The target is a peptidyl-prolyl cis-trans isomerase from Marispirochaeta.

Target sequence: MKIAQDTVVFIDYILNDGDGNLLEKSDREENFAYLHGYGQLPTKLEEALEGKEAGARVQVSLSPEEGFGDRDEKQIISVPRDRFPEDEEIVNGLQVEAETDHGHQVFTIIDIQDNTVTLDGNHPYAGVDLDFDVTVAQVRAATEEELDHGHVHTGDHHH

Starting minibinder: MSYREIYEKVERFGENLSELGISFEDLKEVIENAKETGQEMVFHAEESEEDIYVYAYYYESNGYPRIDLSFRDEEGRLLNMFHLEL

Predicted structure:
């Protein structure tokens, strides 16, 4: 069966940045499943999957404009080191959550100095070229229940 | 598209939001906060049997507003996503 509107598609994916560094990948024991034609994937990736069949391998690159947008330097802030526990658990690249006046925000630690920690409030994929490597594991028609009642049936139920 | 349309699309084609205890107002609030800050915002669905985290990220590129929604478990496994042009 070919990928088209109202097909359920099971994929394995690897996402790298433009330098080939791994950003994210699907679980080894569980495919990512989506309903094709409803905006669950970035547009360029969904378009590249159209008409493919199980066993196909698709490689798609997204610019920041096609992906997660540009970085905003105003999202980079400095805070006192003593805002963090004295132990040695903070490192560059660690994501931390902070409650702010606007809700729970996600930050990445990007620099640790004597008394100052620099935090990056940008999305980790902002300003990043994204290289998707996708293997189509299975394609089937969506059931009327899946189209009427919401999410894809993977054979495993959420508990 | 409107917040109601986003909620209905997610409910219909993604996650069973009502079973997860995610109200329309919860989803709207996390998206509004992402829009106001330009940062990724997170909402924890406390009523789900598994801890489900909803991440919202809003940005504009060349005048085109977009929203990314991802649904992850406590291990960070991607359960569902939407990449929407508003």
């Amino acid at each position: 069966m070919k990928i088209a509107q109202d097909t359920v598609v099971f994929i394995d994916y690897i996402l790298n940045d433009g330098d080939g560094n791994l950003l994210e990948k699907s679980d080894r024991e569980e495919n990512f499943a989506y309903l094709h034609g409803y905006g669950q994937l970035p547009t360029k990736l969904e378009e590249a999957l159209e008409g493919k069949e199980a066993g196909a391998r698709v490689q798609v690159s997204l610019s920041p404009e096609e992906g997660f947008g540009d970085r905003d330097e105003k999202q980079i802030i400095s805070v006192p080191r003593d805002r963090f526990p004295e132990d040695e658990e903070i490192v560059n690249g660690l994501q931390v959550e902070a409650e702010t006046d606007h809700g729970h925000q996600v930050f990445t630690i990007i620099d640790i100095q004597d008394n100052t920690v620099t935090l990056d409030g940008n999305h980790p994929y902002a300003g990043v070229d994204l290289d998707f490597d996708v293997t189509v594991a299975q394609v089937r028609a969506a059931t009327e229940e899946e189209l009427d009642h919401g999410h894809v049936h993977t054979g495993d139920h959420h508990h | 598209m409107s917040y109601r349309e986003i909620y209905e699309k997610v409910e219909r084609f993604g996650e069973n939001l009502s079973e997860l205890g995610i109200s329309f107002e919860d989803l709207k609030e996390v998206i509004e906060n992402a829009k106001e800050t330009g940062q990724e915002m997170v909402f924890h669905a406390e009523e789900s049997e598994e801890d489900i985290y909803v991440y919202a990220y809003y940005y504009e590129s060349n005048g085109y507003p977009r929203i990314d929604l991802s649904f992850r478990d406590e291990e960070g496994r991607l359960l569902n996503m939407f990449h929407l042009e508003l």

All structures and binding changes here are computed predictions, not measurements.

In the first mutant, given glutamine 39 to glutamate and leucine 79 to valine, predicted binding drops sharply. The binder's loop residue Gln39 hydrogen-bonds to target Gln75 and Gln105, while its Leu79 only grazes target Phe32. A negative charge may suit that polar site poorly, but the mutant has no reliable placement to inspect.

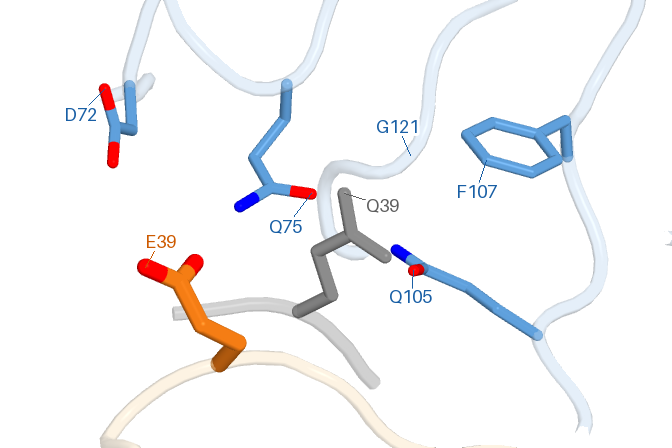
Glutamine 39 to glutamate near target Gln75 and Gln105, with the old side chain gray, the new one orange and target residues blue. Throughout, dashed lines are the polar contacts of just the one model drawn; the text goes by what most predictions agree on, which may be fewer bonds.

With leucine 78 to methionine and leucine 84 to glutamate, predicted affinity falls. The binder's Leu78 rests on target Phe32, whereas methionine only brushes it, perhaps because a flexible chain fits the ring less snugly. Binder position 84 stays marginal to the interface with either residue.

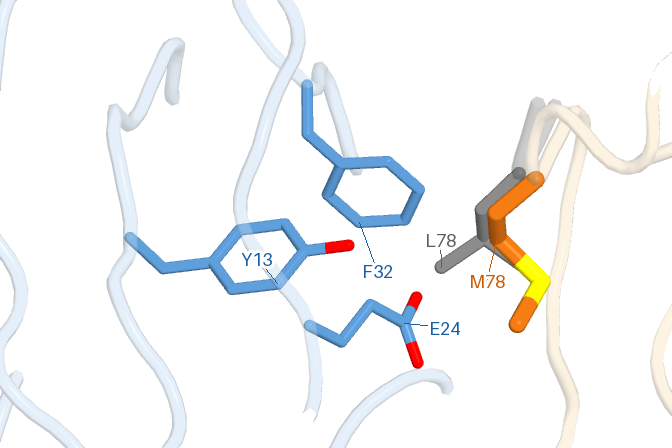
Leucine 78 to methionine beside target Tyr13, Glu24 and Phe32.

Here phenylalanine 13 to arginine and arginine 77 to glutamate lower predicted binding greatly, leaving the complex uncertain. Phe13, in the binder's first helix, lies against target Leu35 and Tyr38, and its Arg77 pairs with target Glu30 beside Asp27. Charging a hydrophobic contact and placing an acid among acids are both plausible costs.

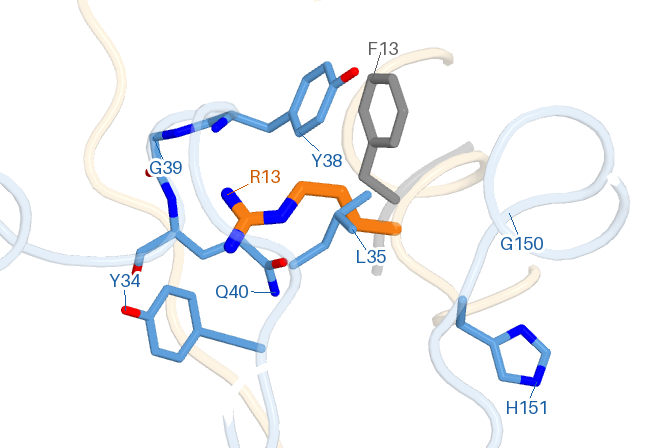
Phenylalanine 13 to arginine near target Leu35 and Tyr38, with the mutant laid onto the earlier design's pose.

Swap in aspartate 68 to glutamate and phenylalanine 82 to methionine, and the binder is predicted to end up much weaker. On neighboring binder strands, Asp68 sits against target Phe68 and Phe82 against target Gln40. Both changes are chemically mild, and without a dependable model of the complex the loss goes unexplained.

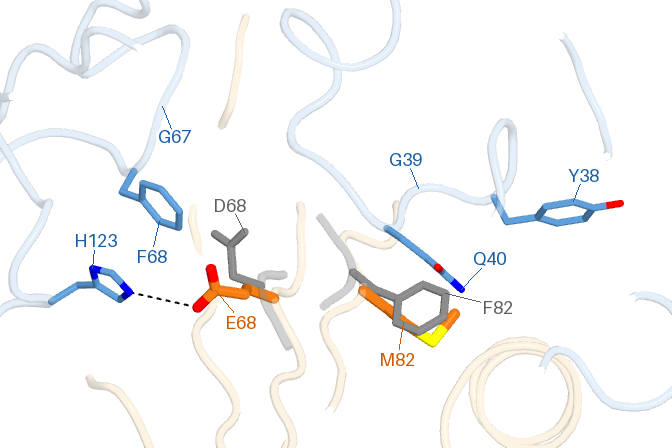
Phenylalanine 82 to methionine and aspartate 68 to glutamate near target Gln40 and Phe68.

Predicted binding, given arginine 12 to asparagine and arginine 72 to lysine, drops. The binder's Asn12 keeps a backbone bond to target Gly150 but loses those arginine makes to Leu147 and His151. Its Lys72, though still positive, gives up the salt bridge to target Glu24, possibly for lack of arginine's reach.

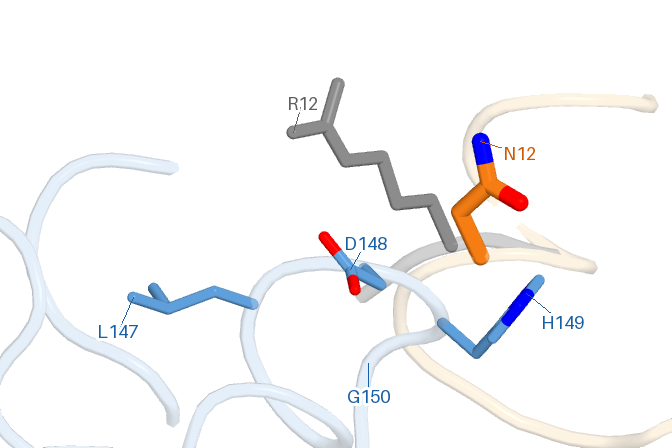
Arginine 12 to asparagine near target Leu147 and Gly150.

With phenylalanine 13 to tyrosine and tyrosine 59 to phenylalanine, predicted affinity rises markedly, and this mutant becomes the running best. The binder's Tyr13 keeps the aromatic contact with target Leu35 and Tyr38. Its Phe59, on the second strand, loses a hydrogen bond to target Gly67 but now lies along Gly67, Phe68 and Gly69. Binder Met81 and His83 gain bonds to target Gln40 and Gly67, suggesting a better-seated sheet, though neither change can be credited alone.

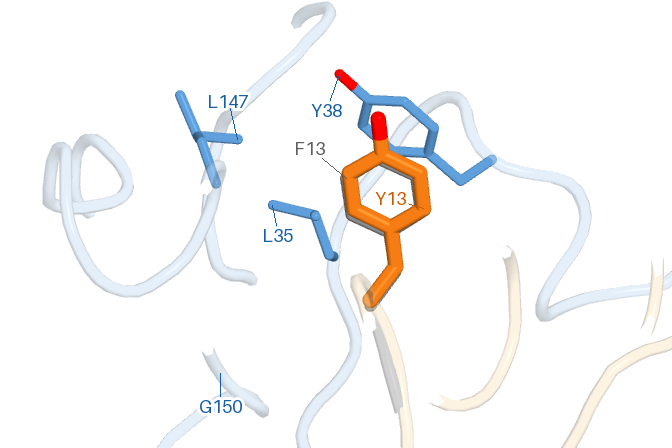
Phenylalanine 13 to tyrosine beside target Leu35 and Tyr38.

Here methionine 41 to glutamine and asparagine 80 to valine cut predicted binding steeply. Met41, on the binder's first strand, covers target Gly103, His104 and Gln105, which the more polar glutamine merely skims. Valine cannot supply the side-chain hydrogen bond from binder Asn80 to target Gln40, and the bond from binder Met81 goes too.

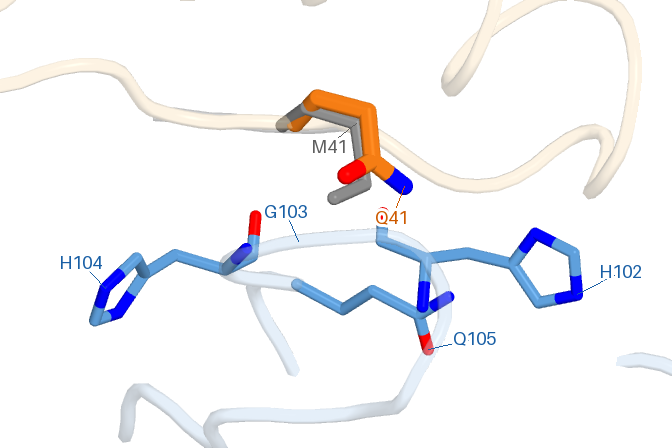
Methionine 41 to glutamine beside target Gly103, His104 and Gln105.

Swap in arginine 72 to glutamine and arginine 77 to lysine, and the model expects a far weaker binder, with no trustworthy docking. These binder arginines form salt bridges with target Glu24 and Glu30. Glutamine removes one charge and lysine shortens the other's reach, which may loosen the hold on this acidic patch.

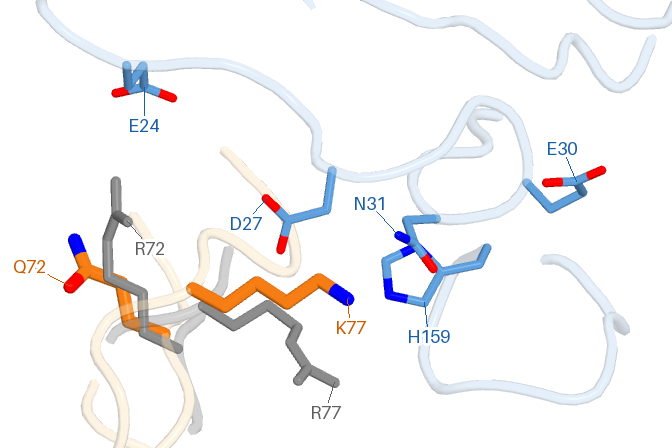
Arginine 77 to lysine and arginine 72 to glutamine near target Glu24, Asp27 and Glu30.

Computed binding, given methionine 41 to leucine and methionine 81 to tyrosine, drops heavily. The binder's Leu41 keeps only target Gln105 from methionine's contacts, while its Tyr81 retains the old partners and adds target Phe32. Since glutamine also covers less at binder position 41, methionine's long, nonpolar chain may matter there.

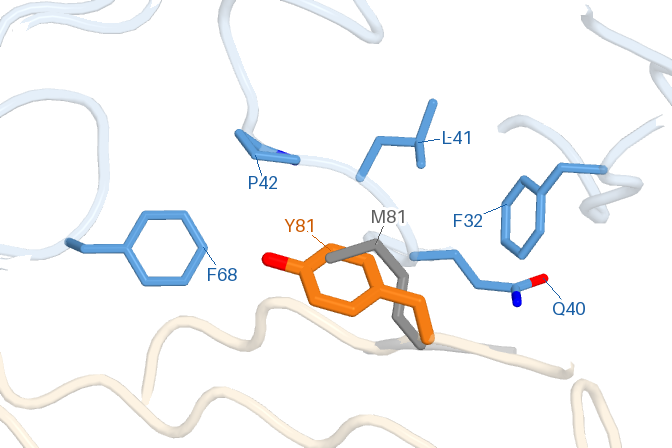
Methionine 81 to tyrosine near target Phe32, Gln40 and Leu41.

With tyrosine 13 to arginine and leucine 84 to glutamine, predicted affinity falls a long way. The binder's Arg13 reaches target Gln40 but leaves Leu35, and its Lys9 loses target Tyr38. Binder Gln84 slips away from target Gly39, which leucine now contacts. The polar replacements seem to sacrifice packing that new hydrogen bonds do not repay.

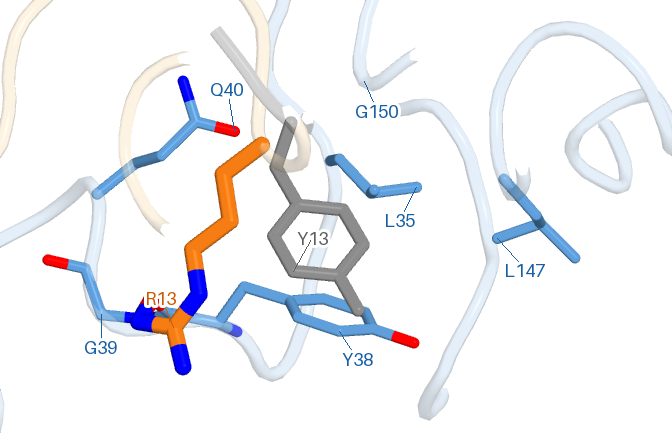
Tyrosine 13 to arginine near target Leu35, Tyr38 and Gln40.

Here aspartate 68 to lysine and leucine 78 to methionine lower modelled binding severely. The binder's Lys68 bonds to the backbone of target Gly67, but its His83 loses that same partner, so the two may compete. Binder Met78 again fails to settle on target Phe32, and the salt bridge to target Glu30 disappears.

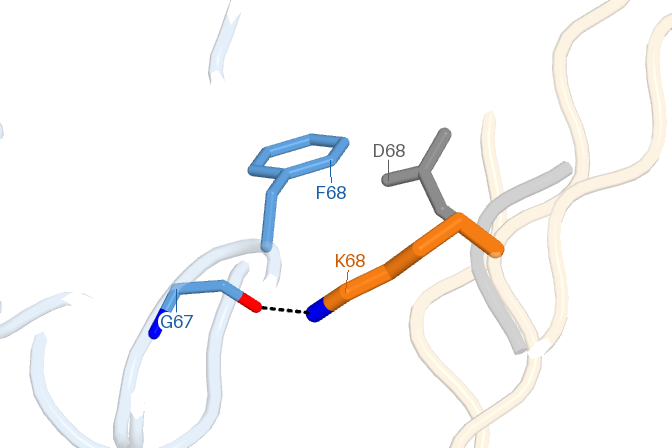
Aspartate 68 to lysine beside target Gly67 and Phe68.

Swap in glutamine 39 to leucine and valine 42 to lysine, and the binder is expected to end up weaker. Its Leu39 adds contact with target Phe107 but cannot hydrogen-bond to Gln75 and Gln105. Its Lys42 gains a salt bridge to target Glu97 while losing Val106, and that exposed charge pair may be poor compensation.

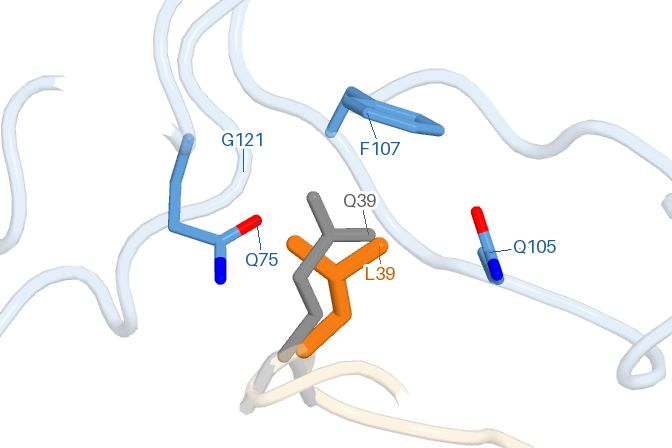
Glutamine 39 to leucine near target Gln75, Gln105 and Phe107.

Predicted binding, given arginine 12 to glutamine and phenylalanine 59 to valine, drops. The binder's Gln12 preserves the bond to target Leu147, but its Val59 touches only target Phe68, losing Gly67 and Gly69. A flat ring probably covers this glycine-rich loop better, though binder Lys9 also loses target Tyr38.

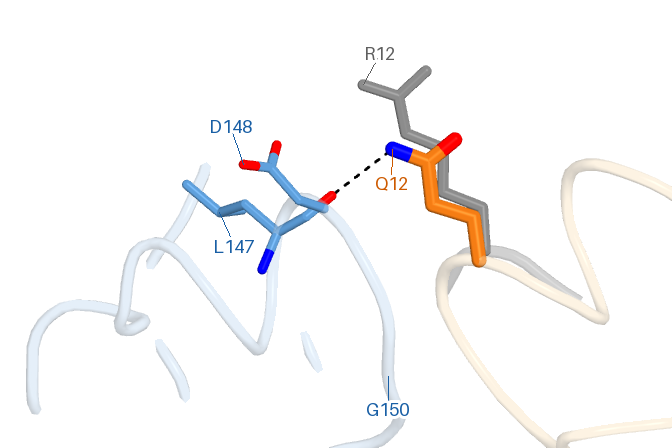
Arginine 12 to glutamine near target Leu147 and Gly150.

With glutamate 40 to aspartate and tyrosine 57 to valine, predicted affinity plunges and the binder's position becomes uncertain. Its Glu40 and Tyr57 both meet target His123, with Tyr57 also on target Phe68. Shortening both side chains may leave the histidine uncovered.

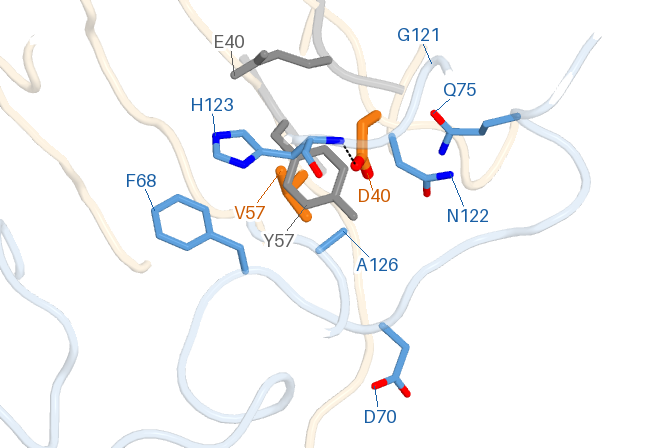
Glutamate 40 to aspartate and tyrosine 57 to valine near target Phe68 and His123.

Here arginine 12 to asparagine and glycine 38 to tyrosine keep predicted binding about steady, and neither is carried forward. The binder's Asn12 bonds to target His149 instead of Leu147. Its new Tyr38 meets target Val106 and His123 as the loop's contacts shift, and binder Thr37 loses target His102. Gains and losses may cancel, or position 12 may be tolerant, which would implicate Lys72 in the earlier asparagine mutant.

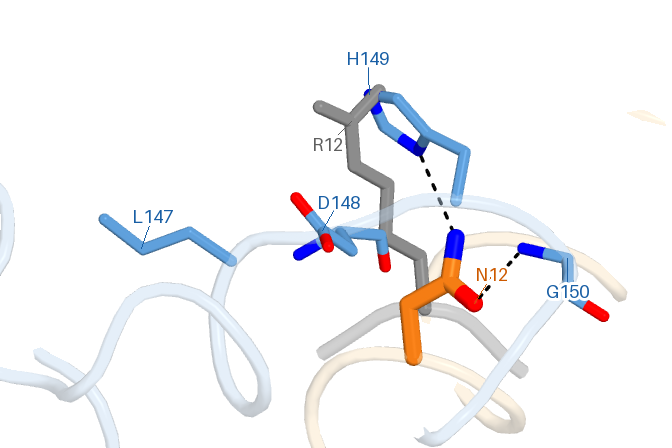
Arginine 12 to asparagine near target Leu147 and His149.

Swap in leucine 79 to arginine and leucine 84 to arginine, and the prediction is a much weaker binder with no well-defined complex. These leucines on the binder's fourth strand graze target Phe32 and rest on target Gly39, respectively. Such modest contacts hardly explain the loss, and the charges may instead disturb the binder's own fold.

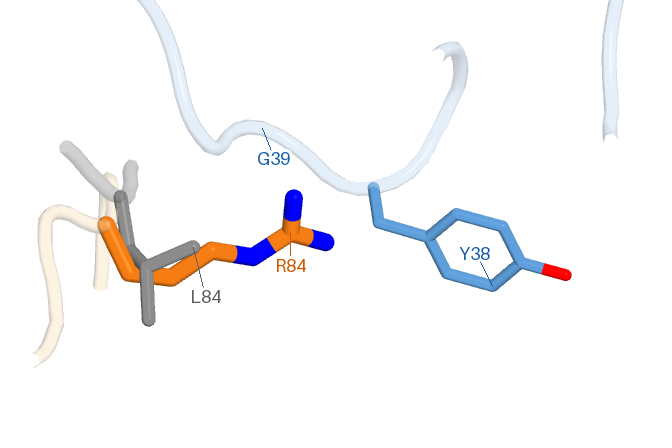
Leucine 84 to arginine near target Tyr38 and Gly39.

Predicted binding, given glutamine 39 to serine and glutamate 40 to leucine, rises, and this mutant becomes the running best. The binder's Ser39 keeps the hydrogen bonds to target Gln75 and Gln105 with less bulk. Its Leu40 gives up a hydrogen bond to target His123 but still lies against it and Val106, and adds a backbone bond to Gly121. Binder Tyr57 shifts from target Phe68 toward Asn122 and Ala126. Together the changes may let the loop sit closer.

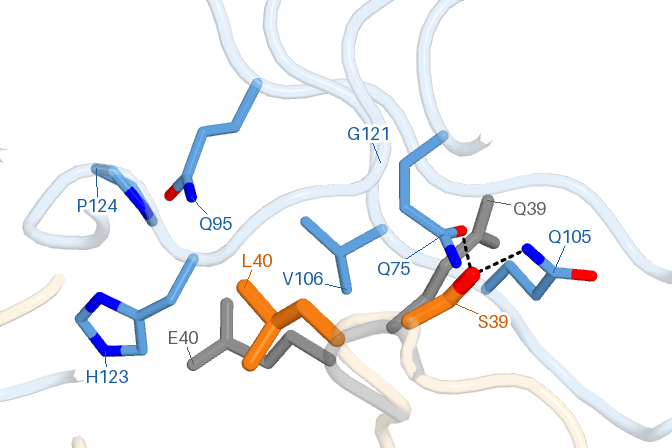
Glutamate 40 to leucine and glutamine 39 to serine near target Gln75, Gln105, Val106 and His123.

That mutant is the best overall, carrying Tyr13, Ser39, Leu40 and Phe59. Its interface is confidently modelled, and its predicted binding is far stronger than the starting design's.

Final sequence: MSYREIYEKVERYGENLSELGISFEDLKEVIENAKETGSLMVFHAEESEEDIYVYAYYFESNGYPRIDLSFRDEEGRLLNMFHLEL

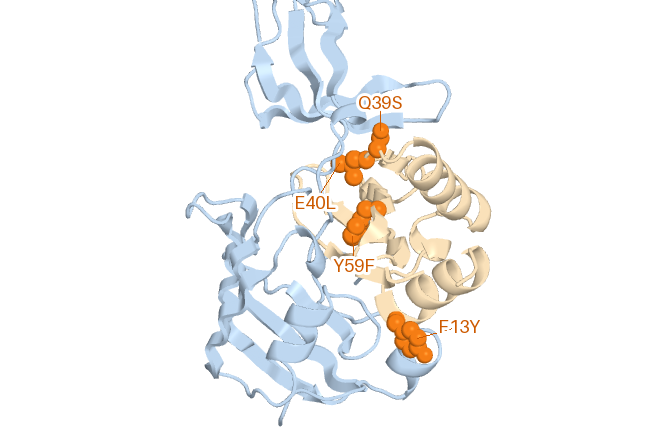
The final complex, with the target pale blue, the binder pale orange and side chains that differ from the start as orange spheres.

Because every mutant pairs two changes, preferences at single positions remain inferences. The predictions favor a binder that makes backbone bonds to target His104, Val106 and Gly121 through positions 40 and 42, and to target Gly39 and Gln40 through positions 83 and 81. Around the first group, they favor a neutral hydrogen-bonding residue at binder position 39, leucine at 40, methionine at 41 and valine at 42. Aromatic rings suit binder position 13 against target Leu35 and Tyr38, position 57 against His123, and position 59 along Gly67 to Gly69. Elsewhere on the binder, they favor keeping Asp68, Leu78, Asn80, Phe82 and Leu84, with Arg72 and Arg77 facing the target's acidic patch.

The predictions argue against charge at binder positions 13, 79 and 84, against shrinking the rings to valine, and against treating lysine as arginine's equal or leucine as methionine's. They also disfavor giving up established packing for an extra salt bridge or hydrogen bond.